A nanobody against a Colwellia DUF4426 domain-containing protein

We start with a 123-residue nanobody that sits against exposed strands of its target, a DUF4426 domain-containing protein from Colwellia. Every structure and outcome here is a computational estimate, and none has been measured.

Here is the target: MKYITAIVFSFLSLNVIAEDGLVTQFVITKTIKISEESETRQIYNNAVLVNFNDVHSIDFKGQYTFKITTRTDDFKKVNLLINLKDISTGKPYYVGGHAMDLTVGDSASFELNHSNTNITYSVQLDTSYGKLP

And here is the starting nanobody: QVQLVETGGGLVQAGGSLRLSCAASGSISSFPAMGWFRQAPGKEREFVATISLLGSNKYYADSVKGRFTISRDNGKNMVYLQMHSLKPEDTAIYYCAAADTGPRDFEKLPKYWGQGTQVTVSS

Here is the predicted structure of the unmutated complex.
């Protein structure tokens, strides 16, 4: 528990900071290359609100498991680790992970390609602050 | 190659409204930040507004806060600037811009620019 300023209140400026979490809005694009001339794309978007300095794993039923790990000292610059599992076919498939450093309010875009050369996963995300319930 | 084309400029009376559009020839989904600058005669180009990749974050110059709204539609490859309560000092050429960096750094590092559209606000 952190404090604000006065003797009695030096632990409570945190009401705003301690109630804030990380919102990650994301778009996952799954591209399946069928031939040199043919491919399909499947687009999924959603958002999560998570605590800082924690690990969250969220199942988006029939779509993806989105695991997000956050580490931060100042609640502004954050190390994010994203791990993605594709659960759209009933057999969970670990797509991969991506670590990044960003400032809350920034965006990122990255690709996850493991041993399957015909399928590419692209992830785009925005970060922002959100109030925890 | 990315080409940005602005439309929607024109002449409007003070207190009026105008909506600018920016069409991109490539997918704007590849740009972490897009936004608008403006340049009045004899002045340096100044930042107006920027929007993050998925639209979750929007930043405005102090001079336009509460009057202008930025939005993007990645499916249509469009960025918009809705302007309300226009003042004569908003008279400028408005430029659409795109950056490879997030919106917090947009003001410093635009990479692609449109040709501009004239907005004139009369008294």
């Amino acid at each position: 528990m952190k404090y604000i300023t006065a003797i009695v209140f030096s632990f409570l400026s945190l009401n705003v900071i301690a109630e804030d979490g990380l919102v990650t809005q994301f778009v996952i694009t799954k591209t399946i290359k069928i031939s040199e001339e043919s491919e399909t794309r499947q687009i999924y978007n959603n958002a999560v609100l998570v605590n800082f300095n924690d690990v969250h794993s969220i199942d988006f039923k029939g779509q993806y498991t989105f695991k997000i790990t956050t580490r931060t000292d100042d609640f502004k610059k954050v190390n994010l680790l994203i791990n993605l599992k594709d659960i759209s076919t009933g057999k969970p498939y670990y797509v991969g992970g991506h670590a990044m450093d960003l400032t809350v309010g920034d965006s990122a875009s990255f690709e996850l390609n493991h041993s399957n050369t015909n399928i590419t996963y692209s992830v785009q995300l925005d970060t922002s602050y959100g109030k925890l319930p | 190659q990315v080409q940005l084309v602005e439309t929607g400029g024109g002449l409007v009376q003070a207190g009026g409204s105008l909506r600018l559009s920016c069409a991109a020839s490539g997918s704007i989904s590849s740009f972490p930040a897009m936004g608008w600058f403006r340049q009045a005669p004899g002045k340096e180009r100044e930042f107006v507004a920027t929007i993050s990749l998925l639209g979750s974050n929007k930043y405005y110059a102090d001079s336009v806060k509460g009057r202008f709204t930025i939005s993007r539609d990645n499916g249509k490859n469009m960025v918009y600037l809705q302007m309300h309560s226009l003042k004569p000092e908003d008279t400028a050429i408005y430029y659409c811009a795109a950056a490879d960096t997030g919106p917090r750094d947009f003001e410093k590092l635009p990479k692609y620019w449109g040709q501009g559209t004239q907005v004139t606000v009369s008294s």

Numbering runs sequentially along each chain, with no antibody scheme. The binder's CDR2 makes most of the contacts. Its residues S52 through S56 all hydrogen-bond to target D126, while L53 rests against target S107 and Q124, and L54 lies across two stretches of strand. Binder N57 hydrogen-bonds to the backbone of target G105 and T127. From CDR1, S29 reaches target Q124, and from CDR3, R104 leans on target T103 and D106. We compare each step with the best design so far, which we call the template.

Step 1. For the T101R variant, we'd expect binding to be stronger than the starting design's. Neither threonine nor arginine at this CDR3 position makes steady contact with the target. Next door, however, binder G102 gains a backbone-to-backbone hydrogen bond with target S107. The benefit may therefore be indirect, with arginine favoring a loop shape that presents its neighbor's backbone. T101R joins the template.

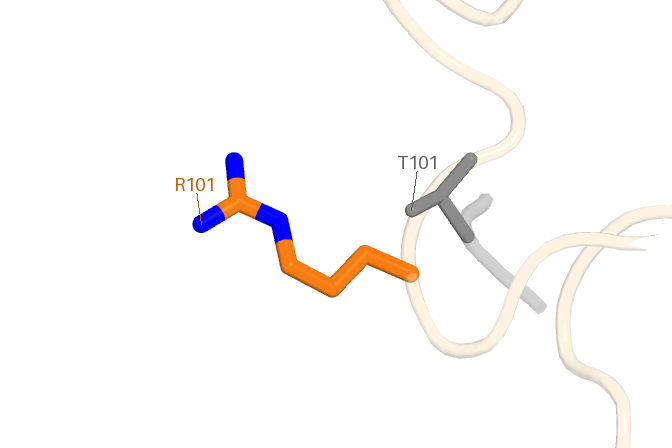
T101R, with the old side chain gray and the new one orange; target residues, blue in these close-ups, are too distant to appear here. Dashes in these pictures mark polar contacts in a single prediction; some don't hold up in repeat predictions, and the text doesn't count them.

Step 2. Once L53I is made, the predicted interaction with the target is undermined. Isoleucine still rests against target S107 and Q124, but the backbone hydrogen bond from this CDR2 position to target D126 disappears, and a new contact between binder R104 and target T103 doesn't compensate. Isoleucine branches closer to the backbone than leucine, which may disturb the local fit. We keep leucine.

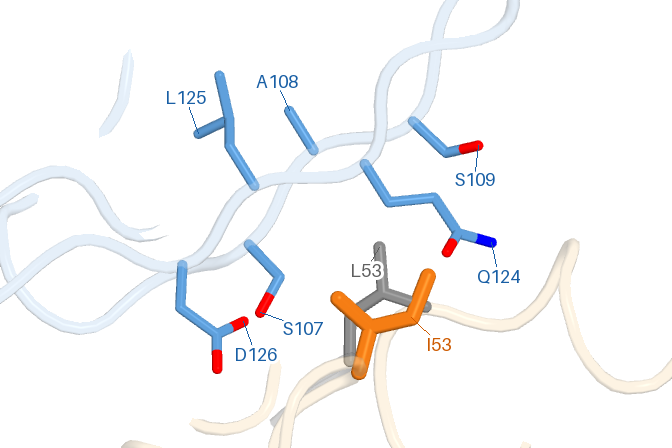
L53I beside target S107 to S109 and Q124 to D126.

Step 3. For P32F, the model expects binding to fall. In the template, this CDR1 proline touches target S107 and hydrogen-bonds to it through the backbone. Phenylalanine spreads farther, onto target A108 and S109, but gives up that bond. CDR3 suffers too: binder G102 loses its bond to target S107, and binder P103 and R104 lose, respectively, their packing and backbone bond with target D106, although R104 picks up target T103. Wider coverage seems to come at the neighboring loop's expense, and proline stays.

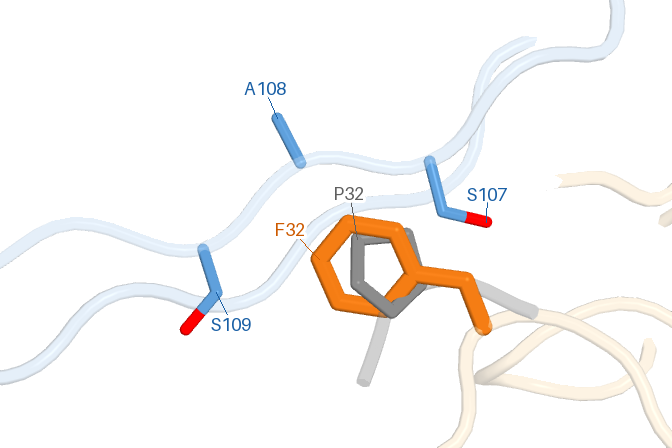
P32F next to target S107, A108 and S109.

Step 4. Computed for S56E: weaker binding to the target. The serine's hydroxyl, in CDR2, hydrogen-bonds to target Q25 and D126. Glutamate keeps the backbone bond and the packing against D126 but loses both side-chain bonds. A long carboxylate is probably a poor stand-in for a short hydroxyl that can donate a hydrogen to aspartate. The template is unchanged.

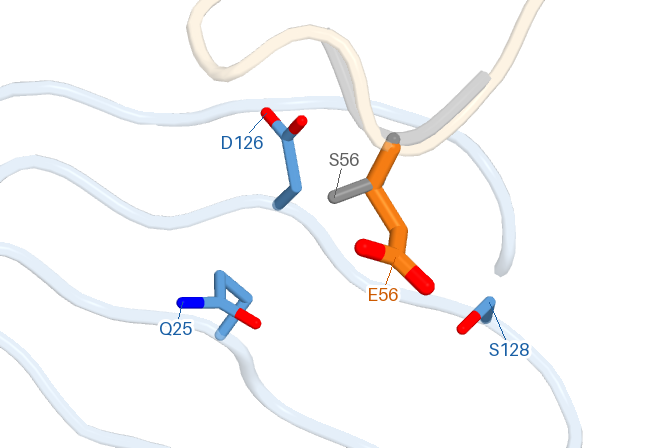
S56E with target Q25, D126 and S128.

Step 5. For the L53F variant, we'd expect binding to be much weaker than the template's. Leucine fits against target S107 and Q124, with backbone bonds to S107 and D126. With phenylalanine, the model can't place the binder reliably, so we have no new contacts to interpret. Taken with isoleucine, this suggests that the site needs leucine's particular shape as well as its hydrophobicity. L53 remains.

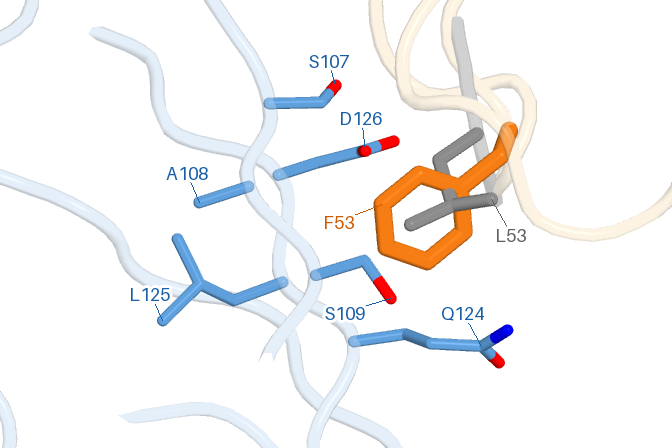
L53F in relation to target S107 to S109 and Q124 to D126.

Step 6. Once S56R is made, the modelled interaction is weakened. Arginine keeps a hydrogen bond to target Q25, adds one to S128, and lies against V23, D126 and S128. Yet it forms no salt bridge with D126, and serine's side-chain bond to that aspartate is gone. Long residues of either charge now share this loss, which points to the short hydroxyl as the useful feature. We keep serine.

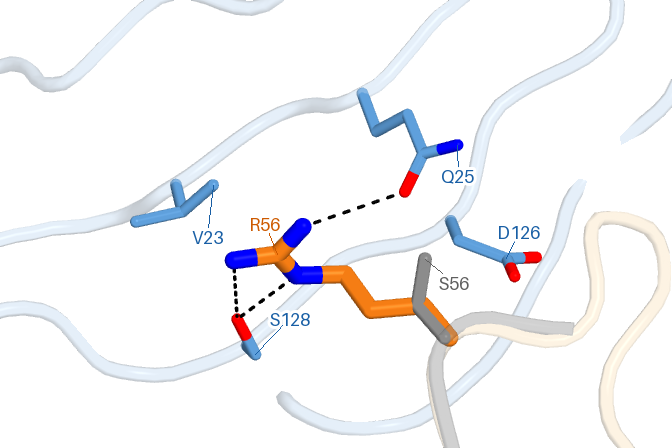
S56R among target V23, Q25, D126 and S128.

Step 7. For S52T, the model expects binding to fall sharply. Both residues hydrogen-bond from CDR2 to target D126. Elsewhere, binder N57 stops resting on target G105, and binder R104 gains contact with target T103. These small changes don't explain so large a drop, though the extra methyl group may crowd the loop. S52 stays.

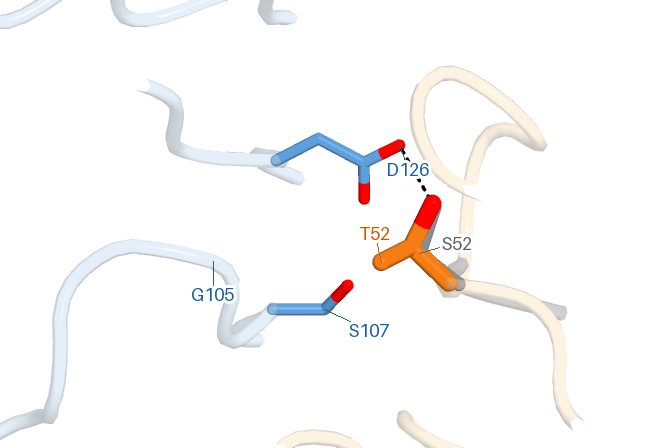
S52T near target G105, S107 and D126.

Step 8. Computed for G102E: much weaker binding to the target. The CDR3 glycine pairs backbone to backbone with target S107. Glutamate replaces that pairing with a side-chain bond to the S107 backbone, and brings its negative charge up against target D106. Binder R104 gains a salt bridge to D106 and contact with target T103, but comes off target G105. Binder P32 and P103 also lose their packing against the target. Charge repulsion and the loss of glycine's backbone freedom could both contribute, so we retain glycine.

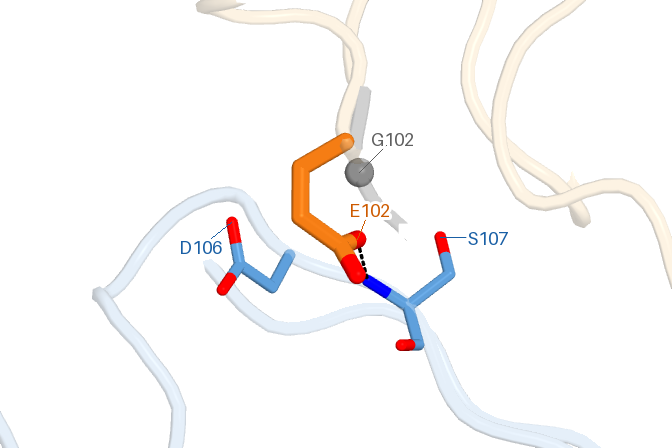
G102E alongside target D106 and S107.

Step 9. For the L54F variant, we'd expect binding to be far weaker than the template's. This CDR2 leucine covers target Q25, F26 and V27 on one side and Q124, L125 and D126 on the other, with a backbone bond to D126. Phenylalanine leaves the model without a trustworthy arrangement of the complex. A flat, rigid ring may simply not fit where the branched leucine does, and the template keeps L54.

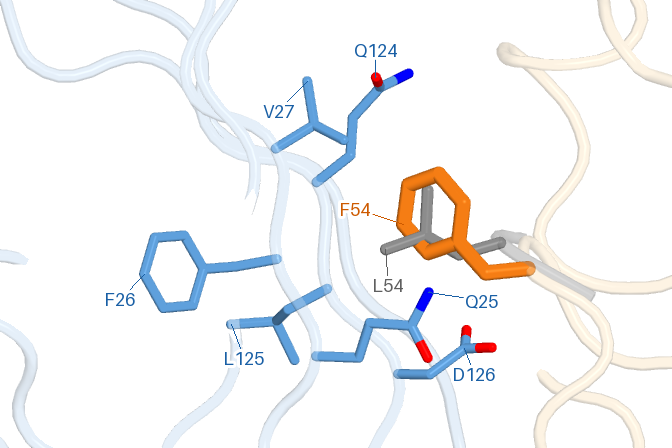
L54F in relation to target Q25 to V27 and Q124 to D126.

Step 10. Once P103L is made, the predicted interaction is undermined. The binder's CDR3 proline sits against target D106, whereas leucine only grazes G105 and D106, and the binder shifts position. Binder G102 loses its backbone bond to target S107, and binder N57 and R104 come off target G105, with R104 now touching target T103. Proline's ring may be holding the loop in register, and it stays.

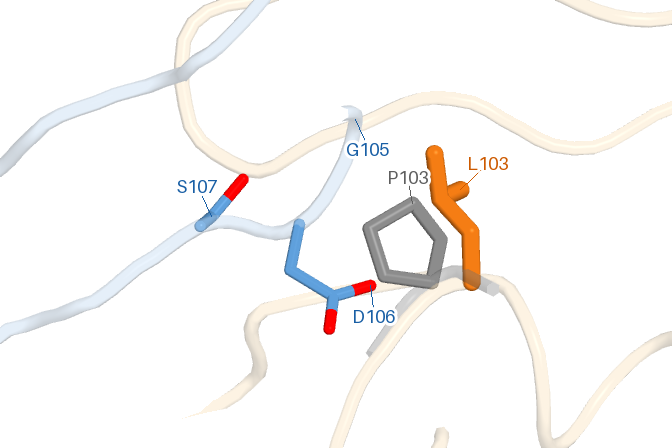
P103L by target G105, D106 and S107.

Step 11. For N57L, the model expects binding to fall steeply. Asparagine's amide reaches from CDR2 to the backbone of target G105 and T127. Leucine is similar in size and still rests on G105, but its side chain can't form hydrogen bonds. The likely lesson is that exposed target backbone needs a polar partner here. We keep asparagine.

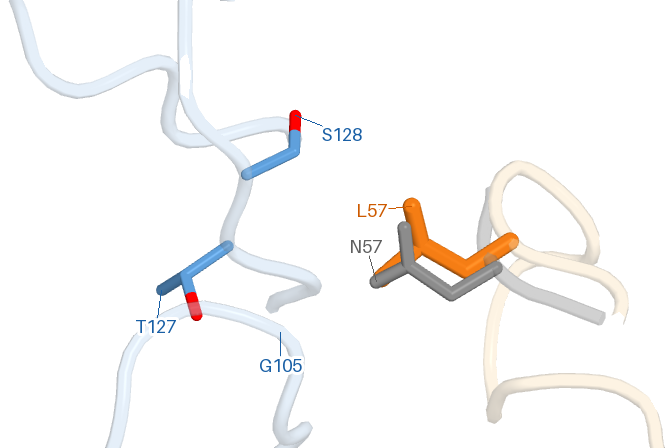
N57L with target G105, T127 and S128.

Step 12. Computed for A33G: tighter binding to the target. Neither alanine nor glycine at this CDR1 position touches the target steadily. In fact, binder S29 loses its backbone bond to target Q124, and binder N57 loses its packing on target G105, so the contacts don't account for the gain. Removing a methyl group might let the loops settle more comfortably. A33G is carried forward alongside T101R.

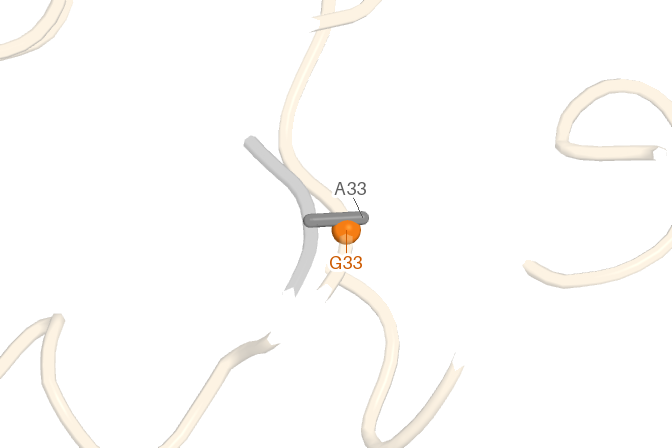
A33G, with no target residue near enough to be drawn.

Step 13. For the P103M variant, we'd expect binding to be much weaker than the updated template's. Proline's contact with target D106 gives way to faint brushes with target F9 and G105, and the binder again moves. Binder G102 and R104 lose their backbone bonds to target S107 and D106, and R104 leaves target G105. As with leucine, a more flexible residue appears to unsettle this whole stretch of CDR3. Proline remains.

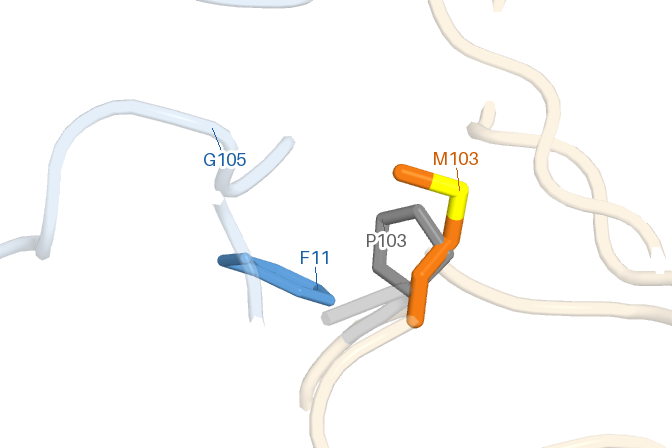
P103M near target F11 and G105, with the old binder laid onto the new pose.

Step 14. Once P32L is made, the computed interaction is weakened. Leucine extends proline's contact with target S107 to A108, and the backbone bond to S107 passes from binder G102 to R101. Meanwhile binder P103 and R104 lose their packing and backbone bond with target D106, just as they do with phenylalanine. Giving up this proline again seems to disturb CDR3, so the template stands.

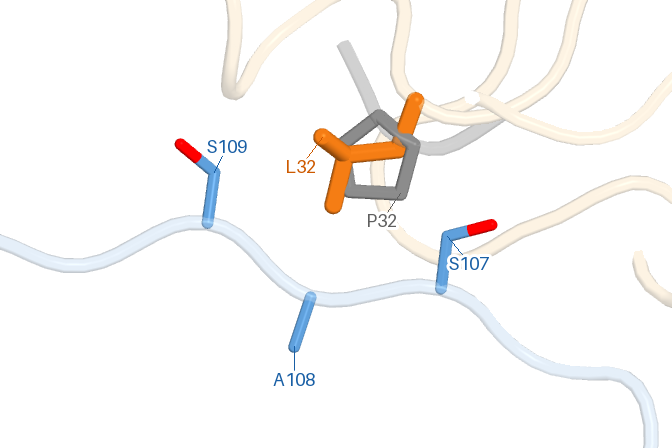
P32L next to target S107, A108 and S109.

Step 15. For P32A, the model expects a large fall in binding. Alanine touches target S107 just as proline does, and the contacts offer no explanation. Still, small, branched and aromatic replacements all fare worse here, so excess bulk can't be the whole story. Proline's ring and its constraint on the backbone may be what matters. We keep P32.

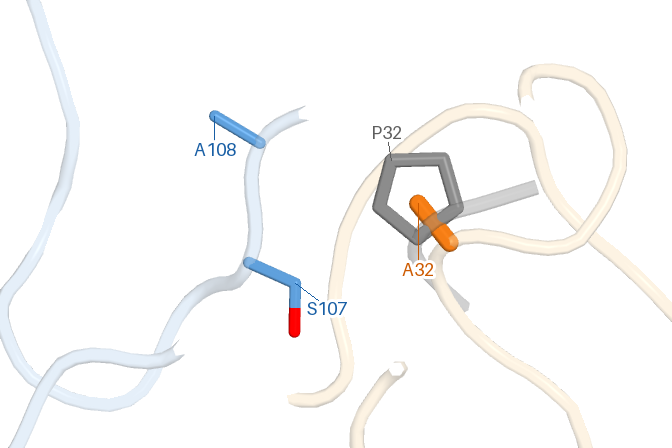
P32A beside target S107 and A108.

Step 16. Computed for L54I: weaker binding to the target. Isoleucine preserves most of leucine's contacts, including the backbone bond to target D126, but no longer reaches Q25. Binder N57 also loses its hydrogen bond to the backbone of target G105. Together with phenylalanine, this suggests a site closely matched to leucine's outline, and L54 stays.

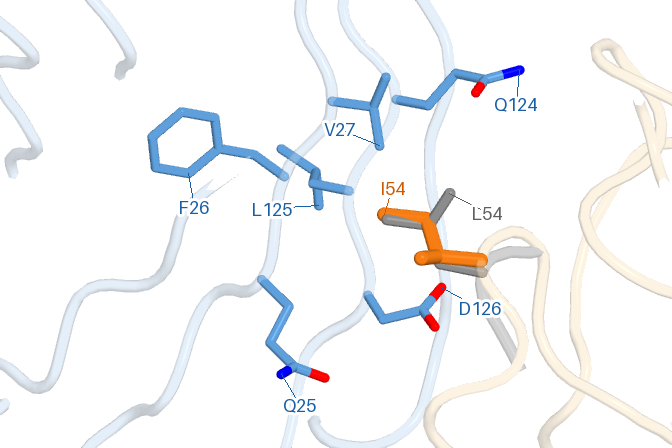
L54I against target Q25 to V27 and Q124 to D126.

The best design overall is therefore A33G/T101R, predicted to bind far better than the start, with a confidently modelled interface.

Here is its sequence: QVQLVETGGGLVQAGGSLRLSCAASGSISSFPGMGWFRQAPGKEREFVATISLLGSNKYYADSVKGRFTISRDNGKNMVYLQMHSLKPEDTAIYYCAAADRGPRDFEKLPKYWGQGTQVTVSS

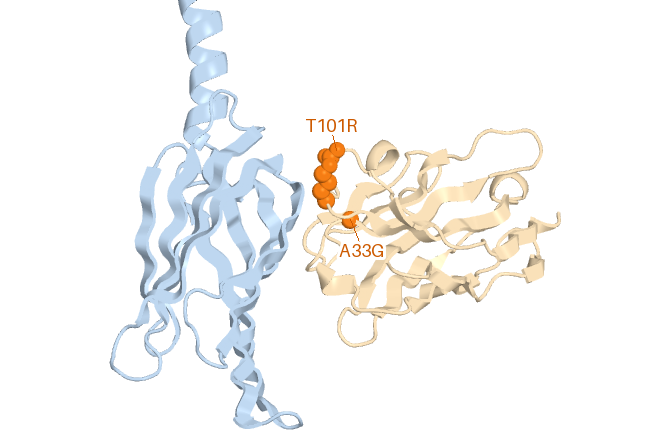
The final complex, with the target pale blue, the binder pale orange and the substituted positions shown as orange spheres.

So what does this target want from a binder? The predictions favor a CDR2 closely fitted around target D126. That means small hydroxyl side chains at binder positions 52 and 56, leucines at 53 and 54 to lie against the strands, and an amide at 57 to meet the backbone of target G105 and T127. Along target G105 to S107, they favor the binder's prolines at 32 and 103 and glycine at 102, with R104 resting on target G105 and D106. Both predicted gains come from positions without steady target contact, glycine at 33 and arginine at 101, perhaps through loop shape.

The predictions argue against aromatic rings or branching near the backbone in place of the leucines, a methyl added at 52, long charged residues at 56, a nonpolar residue at 57, an acid at 102 beside target D106, and replacing either proline. On this modelled surface, reaching more target residues doesn't make up for disturbing the close fit and hydrogen bonds already there.